Design review of a nanobody against LSm1

The target is U6 snRNA-associated Sm-like protein LSm1.

Target sequence: MSFSNASLCDEVDKKLIVVLRDGKKFIGVMRTFDQFANIILQDTVERIYVGNCYSDKYLGVFFIRGDNVVILGEIVCLEYESIG

Starting nanobody, numbered sequentially rather than by an antibody scheme: EVQLVESGGGLVQPGGSLRLSCAASGVTFSDYAMGWFRQAPGKGREFVATHIYLDGGDRTNYADSVKGRFTISRDNAGNSVYLQMNSLRAEDTAVYYCLFIRISDSSGYSSEQYWGQGTQVTVSS

Modelled complex:
């Protein structure tokens, strides 16, 4: 998935899930991006799934190269519906 | 060991200017992100500005609240970044923290982060 500056502007200061080409999943608040869709997240966790469960590893401020992003989505409904 | 030393904070009147400096030591530079966050009393750390050196290019970004008033820059060696703060307002009062992120080329992402101790900026008449 590739993202333009215009589409990323709408996601600033939102809590996002970011799925990378190596399959890792990160959740954090996007604070900034650049013209190459490199992003900086704040309060970032890596969400690690094992079977039907997950754990979160806290990472703090986190940099991601834009060319590693496969999926980027806002965490609102998915987080609410998946947690009992 | 990586260390960040901030300087340049102080008391200034509304409409005034300050220049913050952040010197990094103990680094072997490759690609990186450096920048500034700030924290006002009772609030979380707020993003202010970043400078990213990546793939031989320089990139900057700013929070909307400071665009046009603040300018981030770096020295030629990349060991220091600066934040020129103009047209200061009372809402800019905060402790300003320098951030350094070392970017590894192996994975395309990084959490290797270092923070300074902070420097107080107070905008008050």
């Amino acid at each position: 998935m590739s993202f333009s500056n215009a589409s990323l502007c709408d996601e600033v200061d939102k809590k996002l899930i970011v799925v990378l080409r190596d399959g890792k999943k990160f959740i954090g608040v996007m604070r900034t991006f650049d013209q190459f869709a490199n992003i900086i997240l704040q309060d970032t966790v890596e969400r690690i799934y094992v079977g039907n469960c997950y754990s979160d590893k806290y990472l703090g401020v986190f940099f991601i190269r834009g060319d590693n992003v496969v999926i980027l989505g806002e965490i609102v409904c998915l987080e609410y519906e998946s947690i009992g | 060991e990586v260390q960040l030393v901030e300087s340049g904070g102080g008391l200034v009147q509304p409409g005034g200017s300050l220049r913050l400096s952040c010197a990094a030591s103990g680094v072997t530079f490759s690609d990186y992100a450096m920048g500034w966050f700030r924290q006002a009393p009772g609030k979380g750390r707020e993003f202010v500005a970043t400078h990213i050196y990546l793939d031989g290019g320089d990139r900057t970004n700013y929070a909307d609240s400071v665009k046009g008033r603040f300018t981030i820059s770096r020295d030629n060696a990349g060991n220091s970044v600066y934040l020129q703060m103009n047209s200061l307002r009372a809402e800019d009062t905060a402790v300003y923290y320098c951030l350094f992120i070392r970017i590894s080329d192996s994975s395309g992402y990084s959490s290797e982060q270092y923070w300074g101790q902070g420097t107080q900026v107070t905008v008050s008449s």

Every structure here, like every gain, loss or tie in binding, is a computational estimate rather than a measurement.

The first step puts serine in place of the binder's Met34, a CDR1 residue with no stable target contact. The mutation appears beneficial to predicted binding and joins the baseline, the best design so far. Ser34 also stays off the target, but binder Thr50 gains a hydrogen bond to target Thr32, so the benefit is probably indirect.

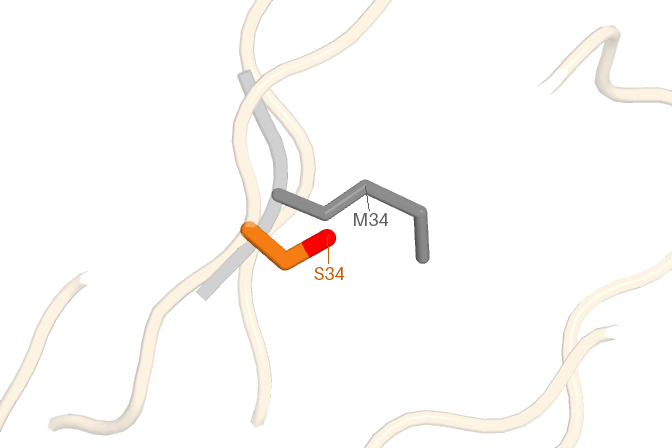
Serine in place of Met34, with no target residue near enough to draw; close-ups show old side chains in gray, new ones in orange and target residues in blue. Throughout, dashed lines are the polar contacts of just the one model drawn; only those that persist from model to model count as bonds in the text.

The next step puts methionine back in place of Ser34 and proline in place of CDR3's Ser107, which grazes target Asn68. The model says the pair weakens the interface, so it is dropped. Pro107 makes a backbone hydrogen bond to Asn68, while binder Thr50 loses its contacts with target Thr32. Undoing the earlier gain may explain this, though proline's share is unknown.

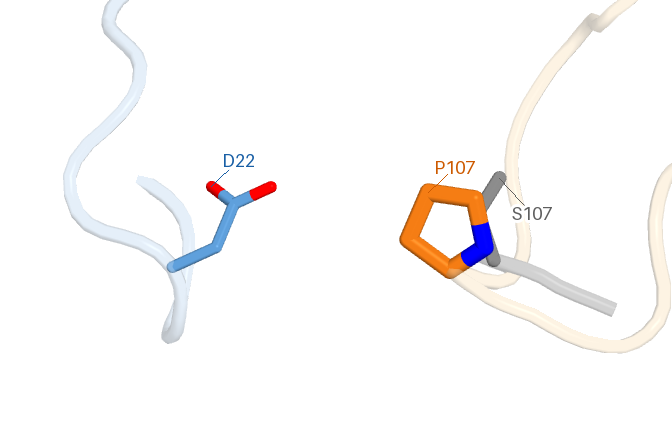
Proline in place of Ser107, with target Asp22.

In CDR3, phenylalanine goes in place of Tyr109 and tyrosine in place of Ser111. Tyr109 lies against target Leu20, Lys24, Phe62 and Ile64 and hydrogen-bonds to Asp22, while Ser111 touches target Leu59 and Phe62. As long as both mutations are included, the binder is expected to fall far below the baseline. No reliable bound arrangement emerges, so contacts cannot apportion the loss.

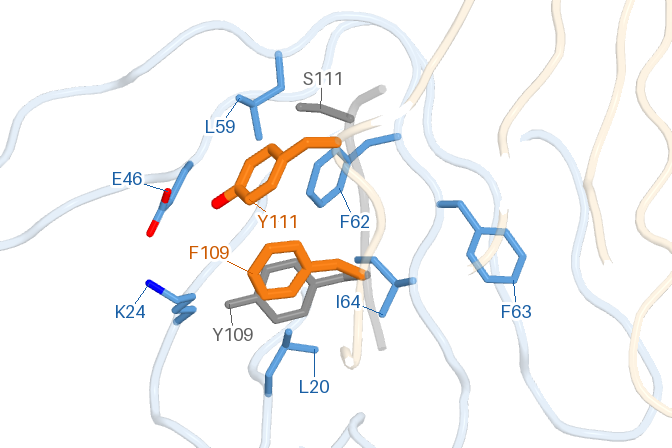
Phenylalanine in place of Tyr109 and tyrosine in place of Ser111, with target residues including Leu20, Lys24, Leu59 and Phe62.

Tyrosine in place of Ser110 alters a CDR3 residue whose backbone hydrogen-bonds to that of target Phe63. Against the baseline, it sharply lowers predicted affinity and is discarded. The model cannot place the binder with confidence; a large ring may not fit where the two backbones run so close.

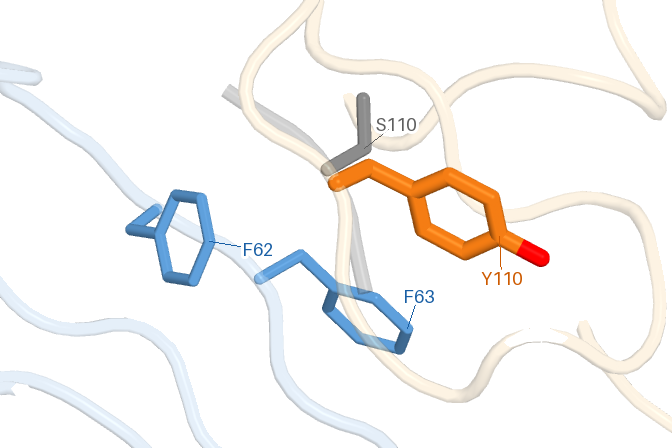
Tyrosine in place of Ser110, with target Phe62 and Phe63.

Phenylalanine in place of Tyr109 now comes alone, removing the hydroxyl that bonds to target Asp22. It is flagged as probably looser than the baseline in the model, and tyrosine stays. The ring still meets target Leu20, Lys24, Phe62 and Ile64, which points to the missing hydrogen bond as the likely cost.

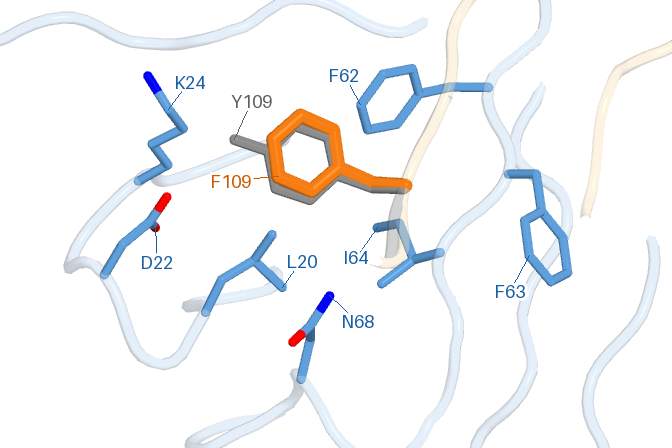
Phenylalanine in place of Tyr109, with target residues including Leu20, Asp22, Lys24 and Phe62.

In CDR2, valine goes in place of Leu54, which touches target Asn38, and serine in place of Asp55, which forms a salt bridge with target Arg65. The pair appears detrimental to predicted binding and is not kept. Val54 now meets target Asp34 and Ser55 meets target Gln35, suggesting a shifted loop. These contacts apparently do not repay the loss of the salt bridge and of the hydrogen bonds from binder Thr50 and Tyr109.

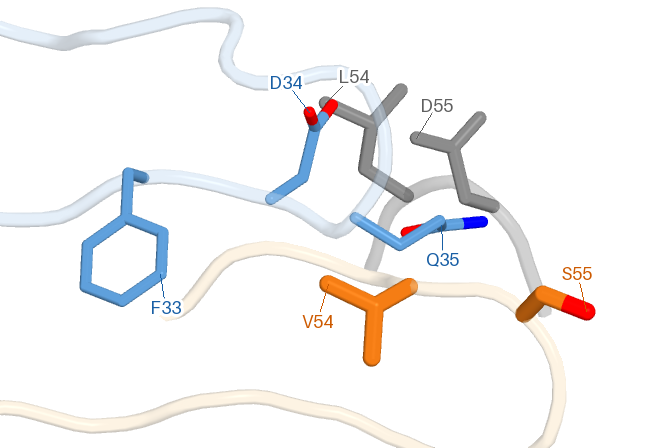
Valine in place of Leu54 and serine in place of Asp55, with target Phe33, Asp34 and Gln35 and the old binder overlaid on the new pose.

Proline in place of Ser111 changes the CDR3 residue beside target Leu59 and Phe62. The model says this greatly weakens the interface, and the baseline stands. There is no dependable pose to inspect. Proline restricts the backbone and lacks an amide hydrogen, so it may distort the stretch that pairs with the target strand.

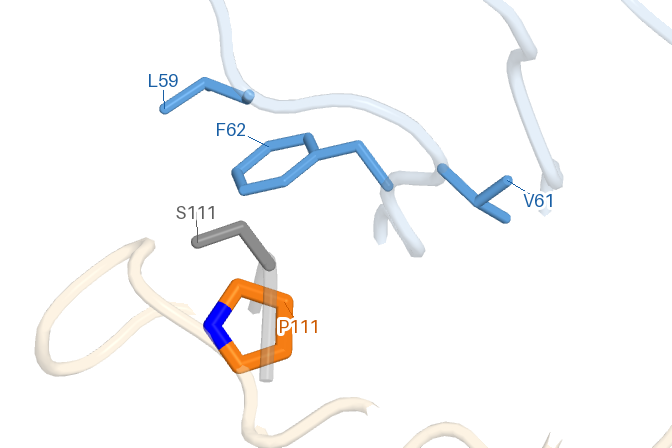
Proline in place of Ser111, with target Leu59, Val61 and Phe62.

The following step puts phenylalanine in place of CDR2's Ile52, which touches target Ile40, and leucine in place of CDR3's Ile101, which touches target Val61, Phe62 and Phe63. With both included, the binder is predicted to outbind the baseline, and both are carried forward. Phe52 adds target Asn38 to its contacts, and Leu101 adds Ile40. Together they may fill this largely hydrophobic surface better, though neither can be credited alone.

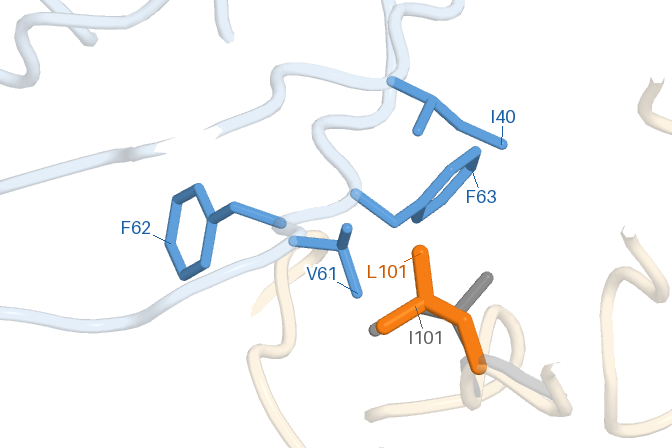
Leucine in place of Ile101, with target Ile40, Val61, Phe62 and Phe63.

Tryptophan in place of Asp55 exchanges CDR2's partner for target Arg65 for a bulky, neutral ring. Relative to the baseline, computed affinity falls, so aspartate stays. Trp55 only brushes target Phe36, and binder Ser107 loses its backbone hydrogen bond to target Asn68. A glancing aromatic contact seems a poor trade for a charge pair.

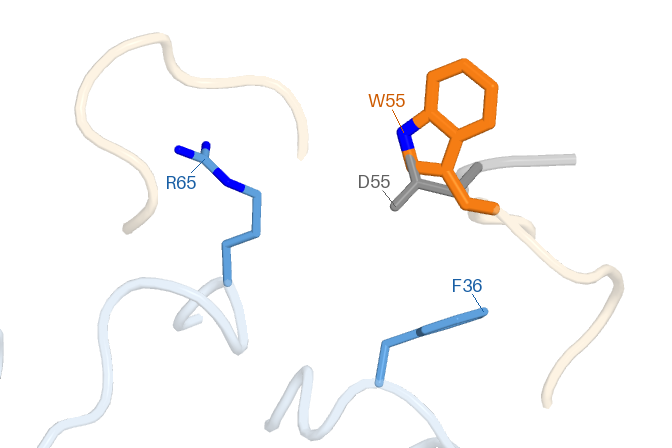
Tryptophan in place of Asp55, with target Phe36 and Arg65.

Lysine in place of Arg102 changes a CDR3 residue in marginal contact with target Phe63. The prediction flags it as probably indistinguishable from the baseline, which keeps arginine. Lys102 is just as peripheral and carries the same charge, presumably leaving the target little to distinguish.

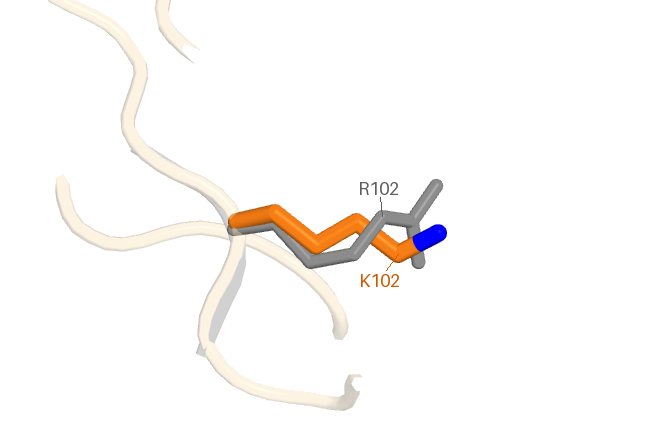
Lysine in place of Arg102, with no target residue near enough to draw.

Next, alanine goes in place of Phe52, which rests on target Asn38 and Ile40, and tyrosine in place of Ser111, beside target Leu59 and Phe62. The combination appears harmful to modelled binding and is set aside. Ala52 touches target Phe63, Tyr111 finds no lasting partner, and binder Leu101 loses target Ile40, Phe62 and Phe63. Thinner hydrophobic packing is a plausible cause, but the two mutations are not separated.

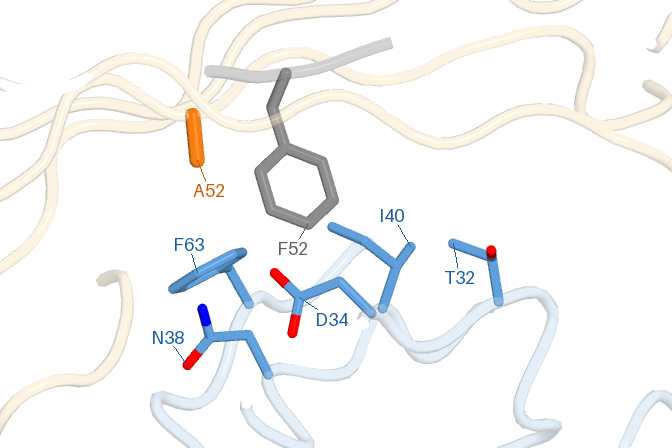
Alanine in place of Phe52, with target Thr32, Asp34, Asn38, Ile40 and Phe63.

Phenylalanine in place of Ile103 enlarges a CDR3 side chain that leans on target Phe63. According to the model, it weakens the interface severely, and isoleucine is retained. Phe103 still reaches Phe63, but binder Phe52 loses target Asn38, binder Leu101 loses target Ile40, and binder Tyr109 loses its bond to target Asp22. Despite some new contacts elsewhere, the ring may push the interface out of alignment.

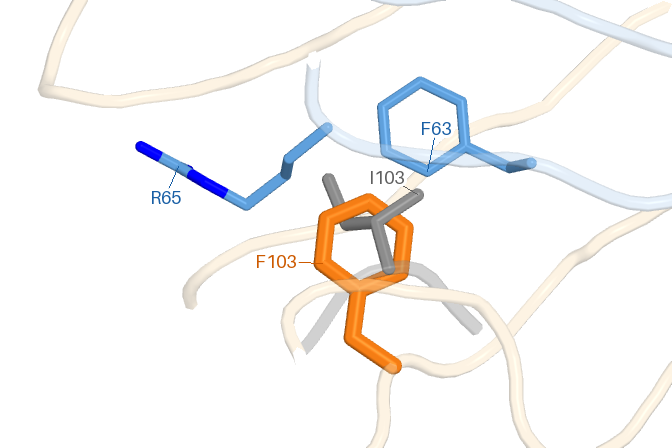
Phenylalanine in place of Ile103, with target Phe63 and Arg65 and the old binder overlaid on the new pose.

Glycine in place of Ser110 removes the side chain from the residue paired with target Phe63. As long as it is included, the binder is expected to underperform the baseline by a wide margin, so serine remains. The backbone hydrogen bond survives, but binder Leu101 and Gln113 lose packing against target Ile40 and Val61, respectively. Glycine may make this segment too flexible, whereas tyrosine may crowd it.

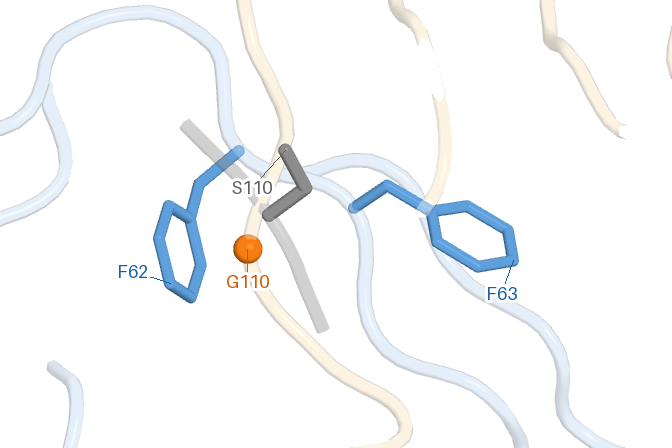
Glycine in place of Ser110, with target Phe62 and Phe63.

Isoleucine in place of Ser111 brings a branched, nonpolar side chain to the position touching target Leu59 and Phe62. It raises predicted affinity over the baseline and is carried forward. Ile111 has no persistent target contact. Binder Phe47 gains target Thr32 and binder Phe52 gains target Asp34 and Phe63, while binder Leu101 loses much of its packing. These contacts do not clearly explain the gain. Isoleucine may favor an extended backbone here, without proline's kink or tyrosine's bulk.

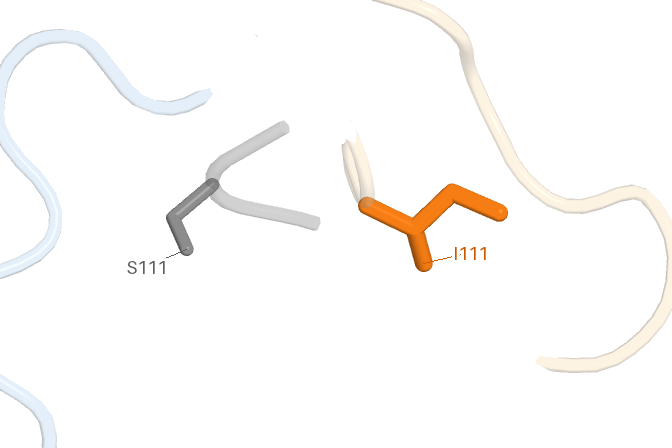
Isoleucine in place of Ser111, with the old binder overlaid on the new pose and no target residue near enough to draw.

Tyrosine in place of Ser110 returns on this baseline, where serine both packs against target Phe63 and bonds to its backbone through main chain and side chain. The model flags it as probably far looser, and it is dropped. Again no trustworthy pose results, consistent with a site that has room only for a small residue.

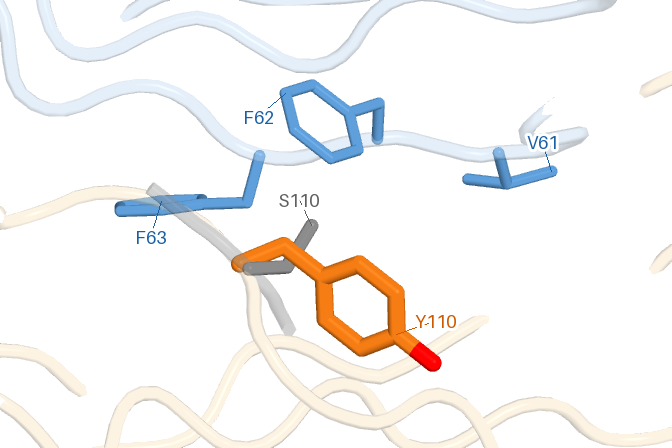
Tyrosine in place of Ser110, with target Val61, Phe62 and Phe63.

Back in CDR2, valine goes in place of Leu54, now against target Phe63, and glycine in place of Asp55, still paired with target Arg65. The pair appears strongly detrimental to predicted binding and is rejected. Val54 touches Phe63 and Arg65, but Gly55 holds nothing. The lost salt bridge is a likely contributor, since every replacement of Asp55 accompanies a decline, though valine is never tested alone.

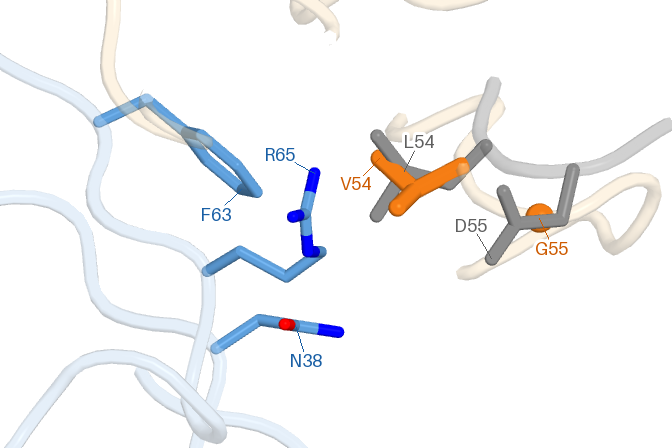
Valine in place of Leu54 and glycine in place of Asp55, with target Asn38, Phe63 and Arg65.

Glycine in place of Asp105 removes a CDR3 charge that has no regular partner on the target. The model says this leaves the interface about as strong, and the baseline is unchanged. Gly105 makes no stable contact either, which probably explains the tolerance.

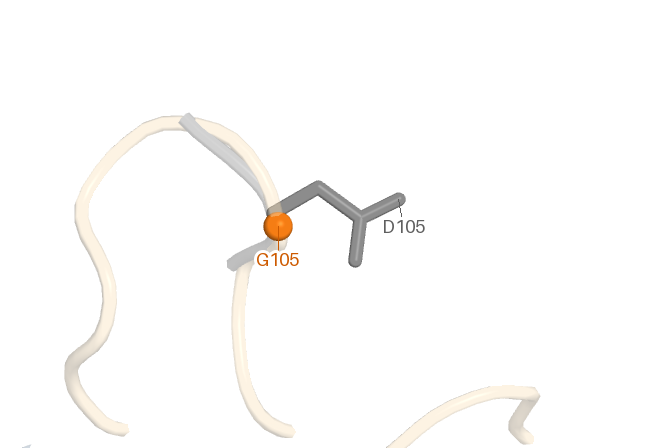
Glycine in place of Asp105, with no target residue near enough to draw.

Leucine in place of Gly108 adds a side chain where the CDR3 backbone bonds to that of target Arg65. With it included, the binder is predicted to track the baseline closely, so glycine stays. Leu108 keeps the bond and lies against target Arg65 and Asn68, while binder Leu101 loses target Val61. The gains and the loss may cancel.

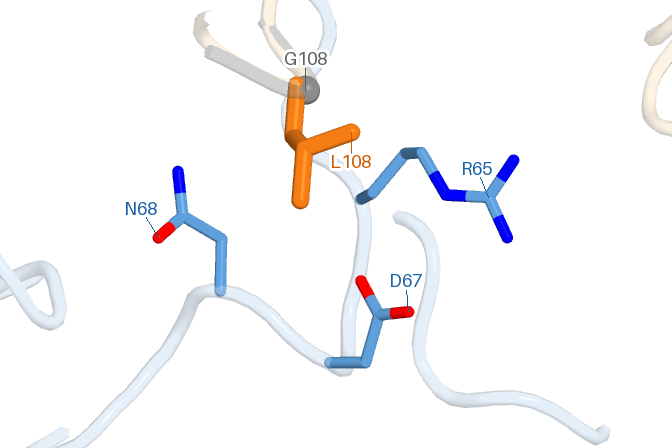
Leucine in place of Gly108, with target Arg65, Asp67 and Asn68.

The best design overall carries serine in place of Met34, phenylalanine in place of Ile52, leucine in place of Ile101 and isoleucine in place of Ser111. It is predicted to bind far better than the starting nanobody, with a confidently modelled interface.

Final sequence: EVQLVESGGGLVQPGGSLRLSCAASGVTFSDYASGWFRQAPGKGREFVATHFYLDGGDRTNYADSVKGRFTISRDNAGNSVYLQMNSLRAEDTAVYYCLFLRISDSSGYSIEQYWGQGTQVTVSS

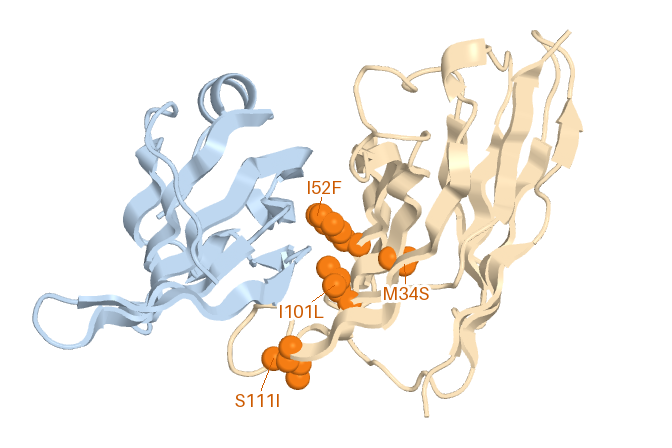
The final complex, with the target in pale blue, the binder in pale orange and the mutated side chains as orange spheres.

The predictions favor a CDR3 that pairs with the target's backbone, joining binder Gly108 to target Arg65 and binder Ser110 to target Phe63. Binder position 110 prefers serine to either tyrosine or glycine, while 108 tolerates leucine. At 109, tyrosine covers target Leu20, Lys24, Phe62 and Ile64 and is preferred to phenylalanine, although its bond to target Asp22 is not a steady feature of the final model.

Over target Ile40, Val61 and Phe63, the predictions favor fitted hydrophobic side chains: binder Phe52 with Leu101, supported by Leu54, Leu99 and Ile103. They also favor aspartate at binder position 55, facing target Arg65. The salt bridge from binder Arg59 to target Asp34 and the framework contacts remain untested by mutation. Serine at binder position 34 and isoleucine at 111 seem to help indirectly, while the mutations tried at 102 and 105 matter little. The changes to avoid are removing the charge at 55, placing an aromatic ring at 103 or 110, and introducing glycine at 110 or proline at 111.